Client: An isoleucine on one of the target's strands sits among aromatic side chains of my antibody Fv. The target is a DRBM domain-containing protein from Pseudomonas, possibly just one domain of it.

Target: MNERYAAKKVITASVQGNSGGQNTGTSSTFHWEVQERSTGHKVEGPFVGQAEAENACLRLNYPRP

Starting Fv: VH: QVQLVQSGAEVKKPGASVKVSCKASGYTFTDYFMHWVRQAPGQGLEWMGWISAKNGATNYTQMFQGRVTMTRDTSISTAYMEVSRLRSDDTAVYYCARYPENTFSDFDLGVWGKGTTVTVSS VL: QSALTQPPSASGSPGQSVTISCTGTSSDSEDSYDVSWYQQHPGKAPKLMIYENKYRPSGVPDRFSGSKSGNTASLTVSGLQAEDEADYYCSSDDDNAQVVFGGGTKLTVL

The two are predicted to dock like this:
């Protein structure tokens, strides 16, 4: 695969309600983002859906002349 | 160079608890989620849950809600998985696993421990 | 929660091709879940063979290929060799950030 950018599904997790340094609740979900494959750096996002991230990848990998 | 080294085999009686450890090396422990997967003898893979090494947030499959606790100790790069109120059908190999260095998905399990055999017998 | 259905077994002769299917529950055309494939030899941990439906991690031979059409993913093993005899699992995630595995397919090389 020779594309520089890729859509990645990323876990979004947060701790809610903290007492004495202990986790009392967890909220978890995911979002889509575009990352540069070689570095893992986020380039664009978050996106709610995969299609939006893939459309962003098309723009980034194949920019208009 | 990335390694996940799990604790040794355990034999337990029904009603007891077991805590399996997974020591990570060769990478920044807090950058990755740790997944736990089990496999009963002759059976398929069964995902149990994940823990964020960074903040301790967890997500468990419904079957294990209330019986599993995942924790981690960032000072020694170690994740833990504990199952309580053990039954004979909890006899399985328990694996820790992590997604690969490449940017795929946090749900692709490219790095696995060798597994910890837990036997629950009366 | 979504289930992934695999045939319990598959077989082929050396040098042939075998395809293993993995069918999820229905989804609309915009809700596509990427599928991963794992190989497991007896007594060993699973090994990731395919990710994002079709890509191979470094070190996986190109005779392993994956595809996905609709809610059915396929793993094809071409040029079948004796060491390909193993259990194969598909996997995906769901809307709750959880992972699901298929029931597994035992591939026998005849």
């Amino acid at each position: 695969m020779n594309e520089r950018y890729a859509a990645k599904k990323v876990i979004t997790a947060s701790v809610q309600g903290n007492s004495g340094g202990q986790n009392t609740g967890t909220s978890s979900t995911f979002h889509w983002e575009v990352q540069e494959r070689s570095t893992g750096h986020k380039v664009e996002g978050p996106f709610v859906g995969q299609a939006e991230a893939e459309n962003a990848c098309l723009r980034l990998n194949y920019p208009r002349p | 160079q990335v390694q996940l080294v799990q604790s040794g085999a355990e034999v337990k009686k029904p009603g007891a608890s077991v805590k399996v450890s997974c020591k990570a090396s060769g990478y920044t422990f807090t950058d990755y989620f740790m997944h736990w997967v089990r496999q009963a003898p002759g059976q398929g893979l069964e995902w149990m849950g994940w823990i964020s090494a960074k903040n301790g947030a967890t997500n468990y499959t419904q079957m294990f809600q209330g019986r599993v606790t995942m924790t981690r100790d960032t000072s020694i790069s170690t994740a833990y998985m504990e199952v309580s109120r053990l039954r004979s059908d909890d006899t399985a190999v328990y694996y820790c696993a992590r997604y690969p260095e490449n940017t795929f998905s946090d749900f692709d399990l490219g790095v696995w421990g060798k597994g910890t055999t837990v036997t629950v017998s009366s | 929660q979504s289930a992934l259905t695999q045939p319990p077994s598959a077989s082929g002769s050396p040098g042939q091709s075998v395809t293993i299917s993995c069918t999820g529950t229905s989804s609309d055309s915009e809700d596509s879940y990427d599928v991963s494939w794992y190989q497991q030899h007896p007594g060993k941990a699973p090994k990731l063979m395919i990710y994002e439906n079709k890509y191979r991690p470094s070190g996986v031979p190109d005779r392993f290929s994956g595809s996905k059409s609709g809610n059915t993913a396929s793993l094809t093993v071409s040029g079948l060799q004796a060491e390909d005899e193993a259990d194969y699992y598909c996997s995906s995630d769901d809307d709750n950030a959880q992972v699901v595995f298929g029931g597994g397919t035992k591939l026998t090389v005849l």

Consultant: Numbering each chain sequentially, that is target Ile11, met by VH Phe33, Trp50 and Phe107. Nearby, target Lys8 and Lys9 pair with binder aspartates. All structures and binding effects here are inferred by computation, not observed. Each variant is compared with the parent, the best design so far.

Client: What about VL D93Q? Asp93 lies against target Lys9 and forms a salt bridge with it.

Consultant: It is predicted to be harmful, and no reliable pose emerges. Glutamine is longer and neutral, so the lysine probably misses its countercharge.

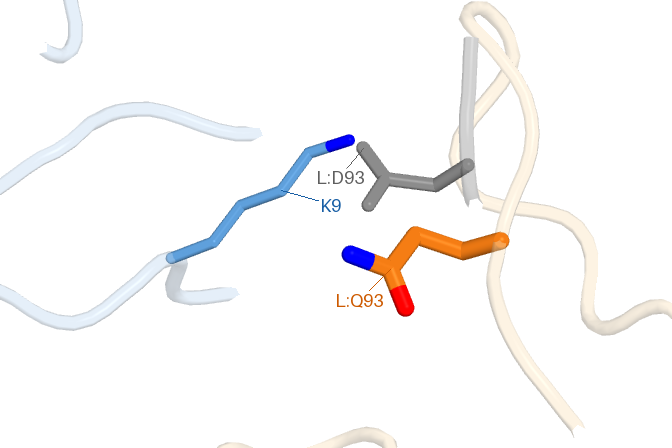
VL D93Q beside target Lys9, with the old side chain gray, the new one orange and target residues blue. Only one of the repeated predictions is pictured each time, with dashes for its possible hydrogen bonds; some don't hold up in repeat predictions, and the text doesn't count them.

Client: And VH Y99I, in CDR-H3? Tyr99 only grazes target Lys8.

Consultant: Predicted binding is essentially unchanged, though the variant's pose is uncertain. The ring seems to contribute little. The parent stays.

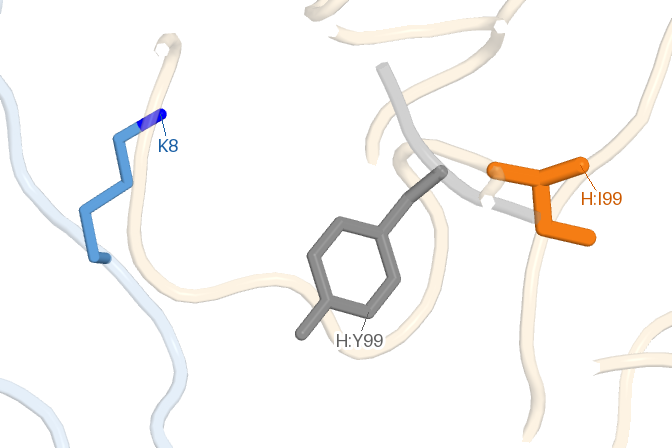
VH Y99I near target Lys8.

Client: Take VH D106Y with VL A97N. Asp106 salt-bridges target Lys8, touches Val10 and Ile11, and hydrogen-bonds to the Lys9 and Ile11 backbones. Ala97 rests against target Thr29.

Consultant: Predicted binding is much stronger, and this becomes the parent. Tyr106 gives up the Lys8 and Lys9 bonds but keeps the Val10 and Ile11 contacts. Asn97 touches Ile11 and hydrogen-bonds to Lys9, Ser28 and the Thr29 backbone. Elsewhere, VL Glu52, Tyr55 and Asp94 gain bonds to target Arg37, Glu3 and Lys9 respectively, while VH Phe107 and VL Asp93 lose packing against Lys9. A ring plausibly suits the hydrophobic strand residues and an amide their polar neighbors, but the credit cannot be divided.

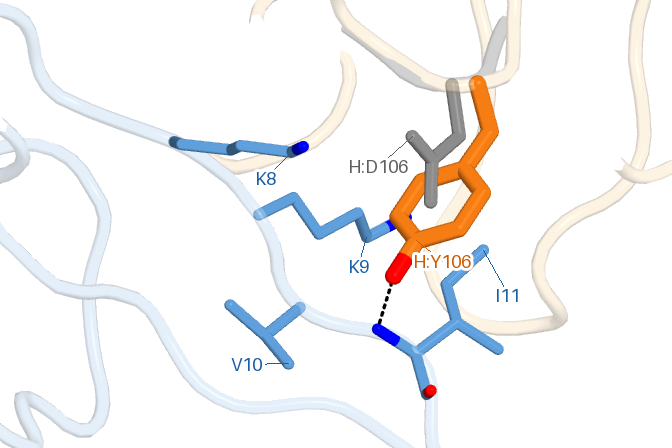
VH D106Y with target Lys8, Lys9, Val10 and Ile11.

Client: What does VL E52W do, given Glu52's salt bridge with target Arg37?

Consultant: The modelled interface deteriorates sharply, leaving no dependable pose. Tryptophan cannot balance arginine's charge, and its bulk may also be hard to accommodate.

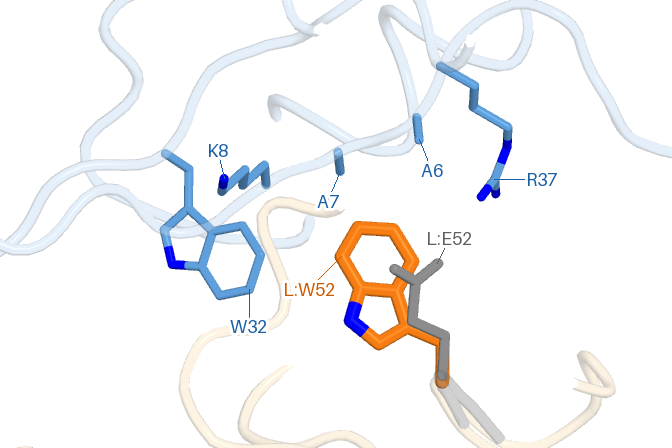
VL E52W overlaid on the parent's pose, near target residues including Lys8, Trp32 and Arg37.

Client: VL Asp94 has a backbone hydrogen bond with target Lys9. How does D94Y fare?

Consultant: It is expected to reduce affinity greatly, and the complex cannot be placed with confidence. A backbone bond needs no particular side chain, so the large ring may instead disturb the shape of CDR-L3.

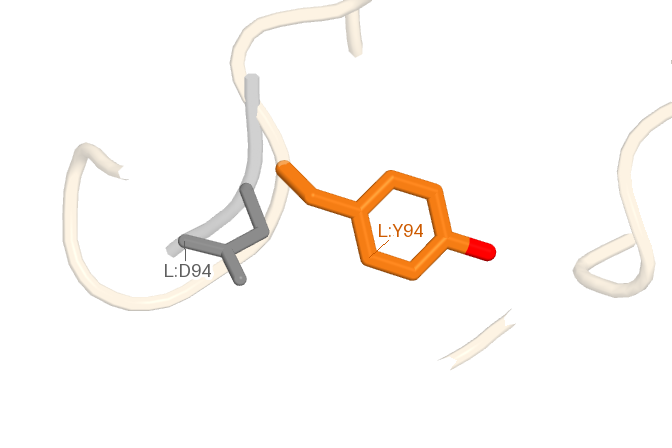
VL D94Y overlaid on the parent's pose, with no target residue close enough to draw.

Client: Suppose we combine VL E52R/N97D. Glu52 pairs with target Arg37, while Asn97 bonds to Lys9, Ser28 and Thr29 and touches Ile11.

Consultant: Predicted binding is far weaker, with no trustworthy pose. Arg52 would face a like charge, and Asp97 lacks the amide's hydrogen-bond donor. Either could be responsible.

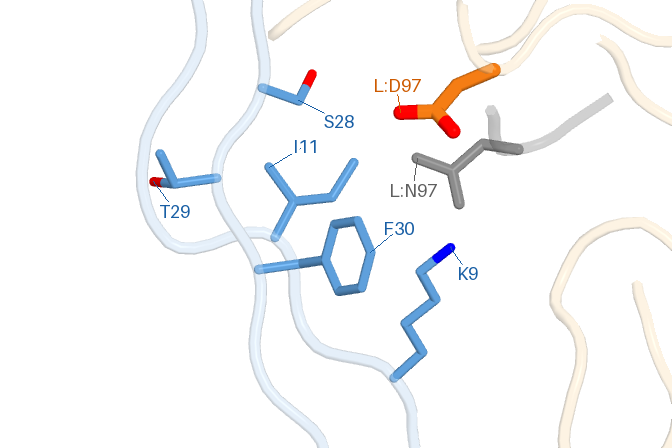
VL N97D with target Lys9, Ile11, Ser28, Thr29 and Phe30.

Client: And VL N97F alone, replacing that same hydrogen-bonding asparagine?

Consultant: That is predicted to be very harmful, and the binding geometry is unresolved. Phenylalanine offers no side-chain hydrogen bonds, which suggests that this spot needs polar partners even with Ile11 so close.

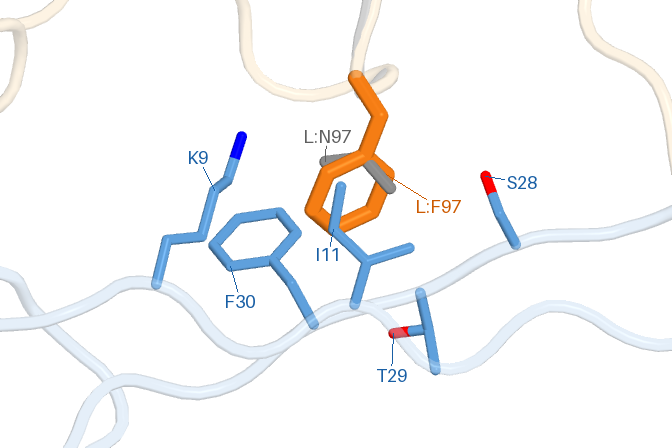
VL N97F overlaid on the parent's pose, with target Lys9, Ile11, Ser28, Thr29 and Phe30.

Client: VH Phe107 leans on target Ile11. What happens with F107W?

Consultant: Predicted binding is reduced. Trp107 contacts Lys9 instead of Ile11, VH Tyr106 loses its bond to the Ile11 backbone, and VL Asp95 leaves target Phe30. The larger ring apparently unsettles a close fit.

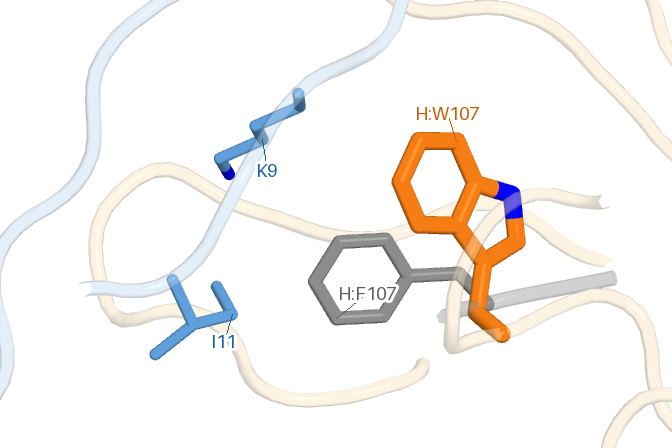
VH F107W with target Lys9 and Ile11.

Client: How about VL V99L? Val99 has no consistent contact with the target.

Consultant: The modelled interface improves, so this mutation is carried forward. Leu99 has no consistent contact either, but VH Thr58 gains a backbone hydrogen bond with target Thr26. The effect may be indirect, through how the loops settle; the contacts do not show how.

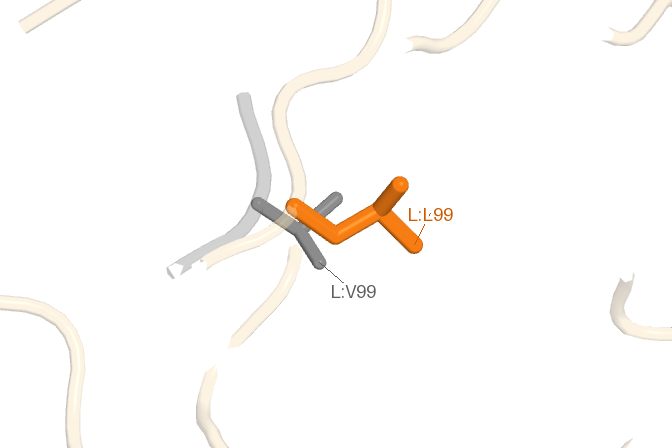
VL V99L, with no target residue close enough to draw.

Client: Consider VH F33N with VL Y51P. Phe33 sits against target Ile11, and framework Tyr51 brushes Asn2 and Arg37.

Consultant: Predicted binding drops steeply, and no convincing pose remains. Asparagine takes hydrophobic cover from Ile11, while proline could distort the backbone next to VL Glu52. Their effects cannot be separated.

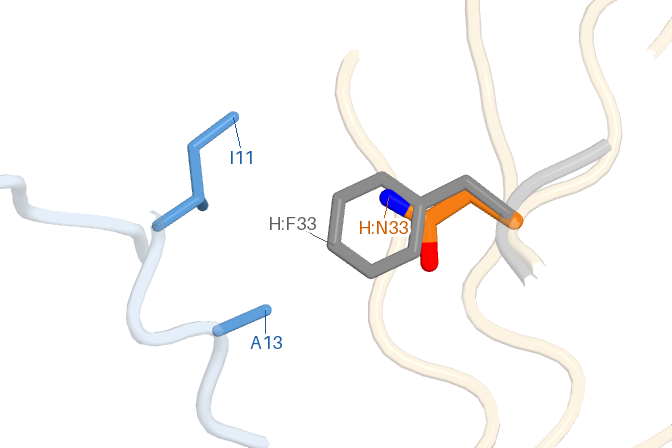
VH F33N overlaid on the parent's pose, with target Ile11 and Ala13.

Client: What of VH S105R with VL K54H? Ser105 lightly contacts target Lys8, and Lys54 salt-bridges target Glu3.

Consultant: The pair is expected to reduce affinity. Arg105 brings positive charge close to Lys8, His54 has no lasting target contact, and VL Tyr55 loses its hydrogen bond to Glu3. Both mutations plausibly worsen the charge match.

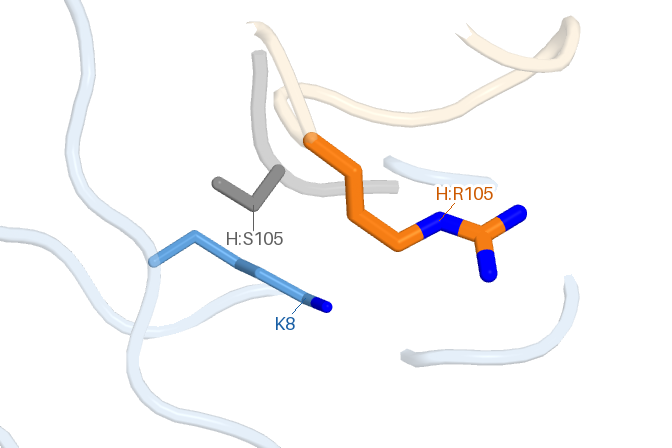
VH S105R beside target Lys8.

Client: And VH F107I with VL D95A? Phe107 contacts target Ile11, and Asp95 lies against target Phe30.

Consultant: The modelled interface deteriorates badly, with no reliable placement. Both side chains shrink, perhaps loosening the fit against those hydrophobic residues, but neither can be blamed alone.

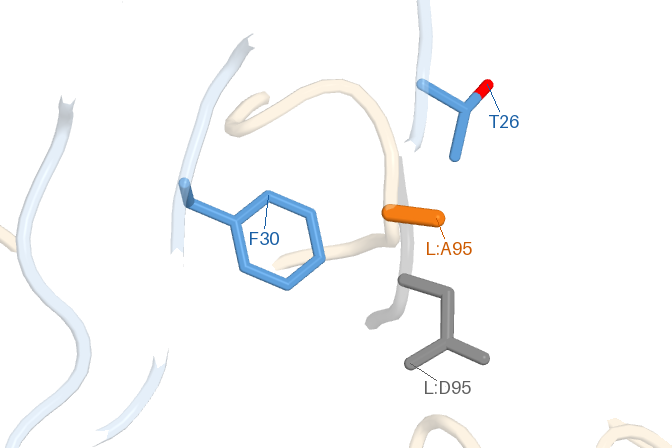
VL D95A with target Thr26 and Phe30.

Client: Take VH A57I with VL D34Y. Ala57 nestles against target Ala13 and Ser14. Asp34 hydrogen-bonds to target Gln50 but sits near the like-charged Glu54.

Consultant: Predicted binding is weaker. Tyr34 reaches Trp32 and bonds to the Ala7 backbone, and VH Thr103 gains contact with target Thr39. However, Ile57 keeps only Ala13, which loses its contact with VH Trp50 and its backbone bond with VH Asn55. Isoleucine may crowd CDR-H2 off the strand, though the tyrosine could also shift the fit.

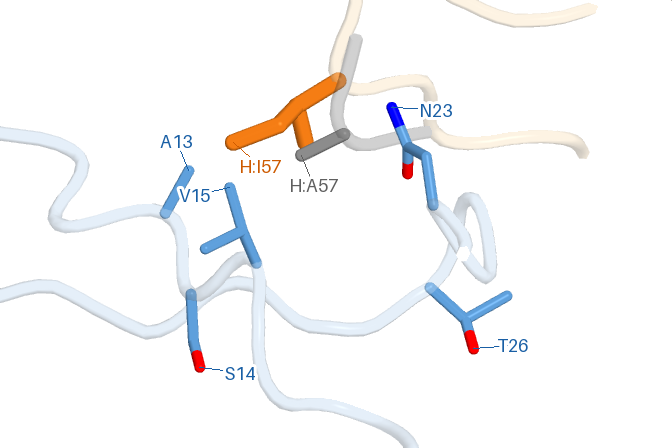
VH A57I near target residues including Ala13, Ser14 and Val15.

Client: VL Asn96 makes only glancing contact with target Ser28. What does N96R do?

Consultant: It is predicted to be harmless, with no clear gain, so the parent stays. Arg96 also just skims Ser28, suggesting a peripheral position with room to spare.

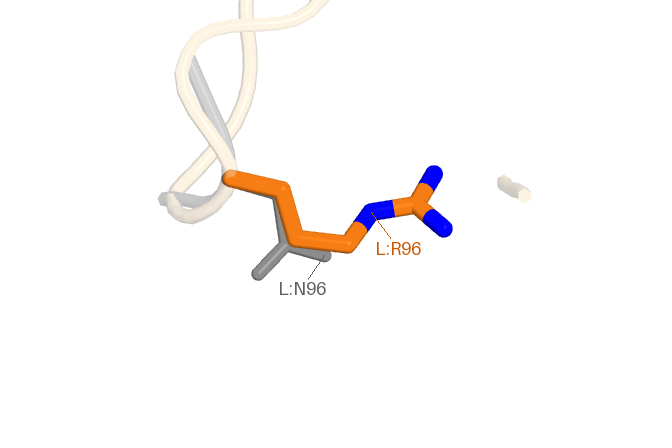
VL N96R, with no target residue close enough to draw.

Client: And VH S52I, where the serine has no regular target contact?

Consultant: Predicted binding is about the same, and the mutation is not kept. Ile52 grazes Ala13, while VL Ser32 loses its backbone bond with target Gln50. The added surface seems to bury too little to matter.

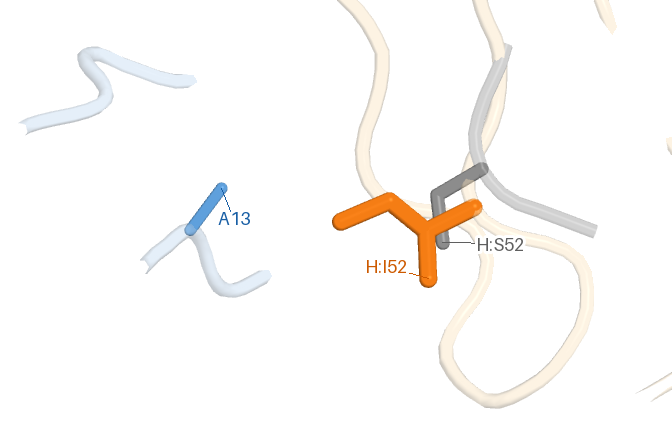
VH S52I near target Ala13.

Client: Back at VL Asp94, with its backbone bond to target Lys9, what about D94N?

Consultant: Predicted binding is effectively unchanged, and the parent is retained. Asn94 preserves the bond. Set beside the tyrosine variant, this suggests that size and shape matter more here than charge.

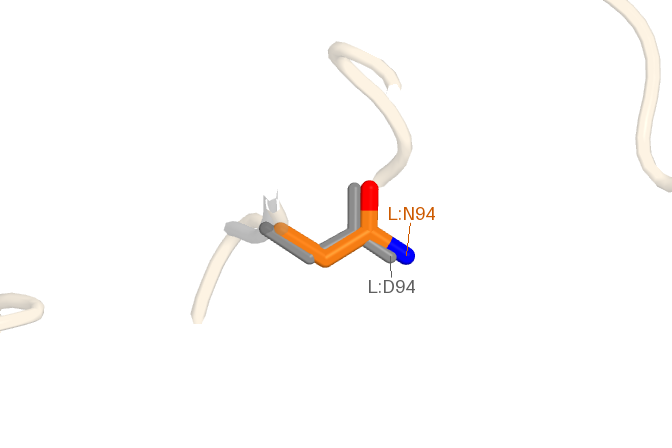
VL D94N, with no target residue close enough to draw.

Client: What about VL N97T? Asn97 touches target Ile11 and bonds to Lys9, Ser28 and Thr29.

Consultant: Predicted binding is greatly reduced. Thr97 keeps the Ile11 contact but none of the hydrogen bonds, although VH Tyr106 gains contact with target Lys8. Polarity alone seems insufficient: asparagine's reach and its paired donor and acceptor would explain its advantage over every replacement tried.

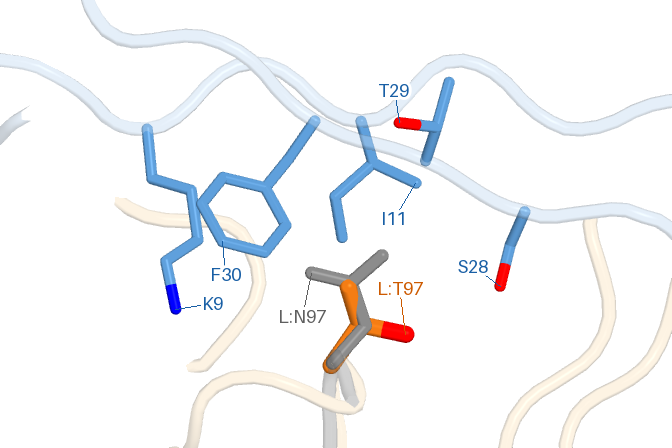
VL N97T with target Lys9, Ile11, Ser28, Thr29 and Phe30.

Client: Which design comes out best overall?

Consultant: The one carrying VH D106Y and VL A97N/V99L. Its predicted binding is much stronger than the starting design's, and the modelled interface is moderately confident.

Final Fv: VH: QVQLVQSGAEVKKPGASVKVSCKASGYTFTDYFMHWVRQAPGQGLEWMGWISAKNGATNYTQMFQGRVTMTRDTSISTAYMEVSRLRSDDTAVYYCARYPENTFSYFDLGVWGKGTTVTVSS VL: QSALTQPPSASGSPGQSVTISCTGTSSDSEDSYDVSWYQQHPGKAPKLMIYENKYRPSGVPDRFSGSKSGNTASLTVSGLQAEDEADYYCSSDDDNNQLVFGGGTKLTVL

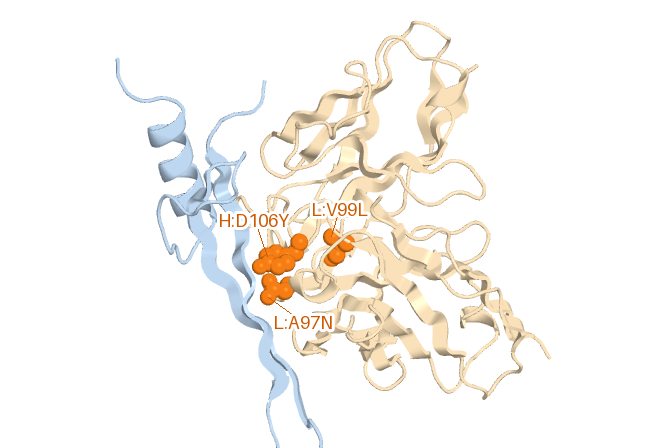
The final complex, with the target pale blue, the binder pale orange and side chains that differ from the start as orange spheres.

Client: So what does this target want from a binder?

Consultant: The predictions favor aromatic cover for target Ile11, supplied by VH Phe33, Tyr106 and Phe107, with phenylalanine preferred to tryptophan at 107. They favor asparagine at VL 97, linking target Lys9, Ser28 and Thr29. Around that core they favor complementary charges: VL Asp93 for target Lys9, VL Glu52 for Arg37 and probably VL Lys54 for Glu3. VL 94 suits a compact aspartate or asparagine, and leucine at VL 99 seems to help indirectly. VH 52 and VL 96 tolerate the changes tried.

The predictions argue against large rings at VL 52, 94 and 97, and against giving up the salt bridges to Lys9 and Arg37. More tentatively, since these mutations come in pairs, they discourage positive charge facing target Lys8 or Arg37, extra bulk at VH 57, and smaller side chains against target Ile11 and Phe30.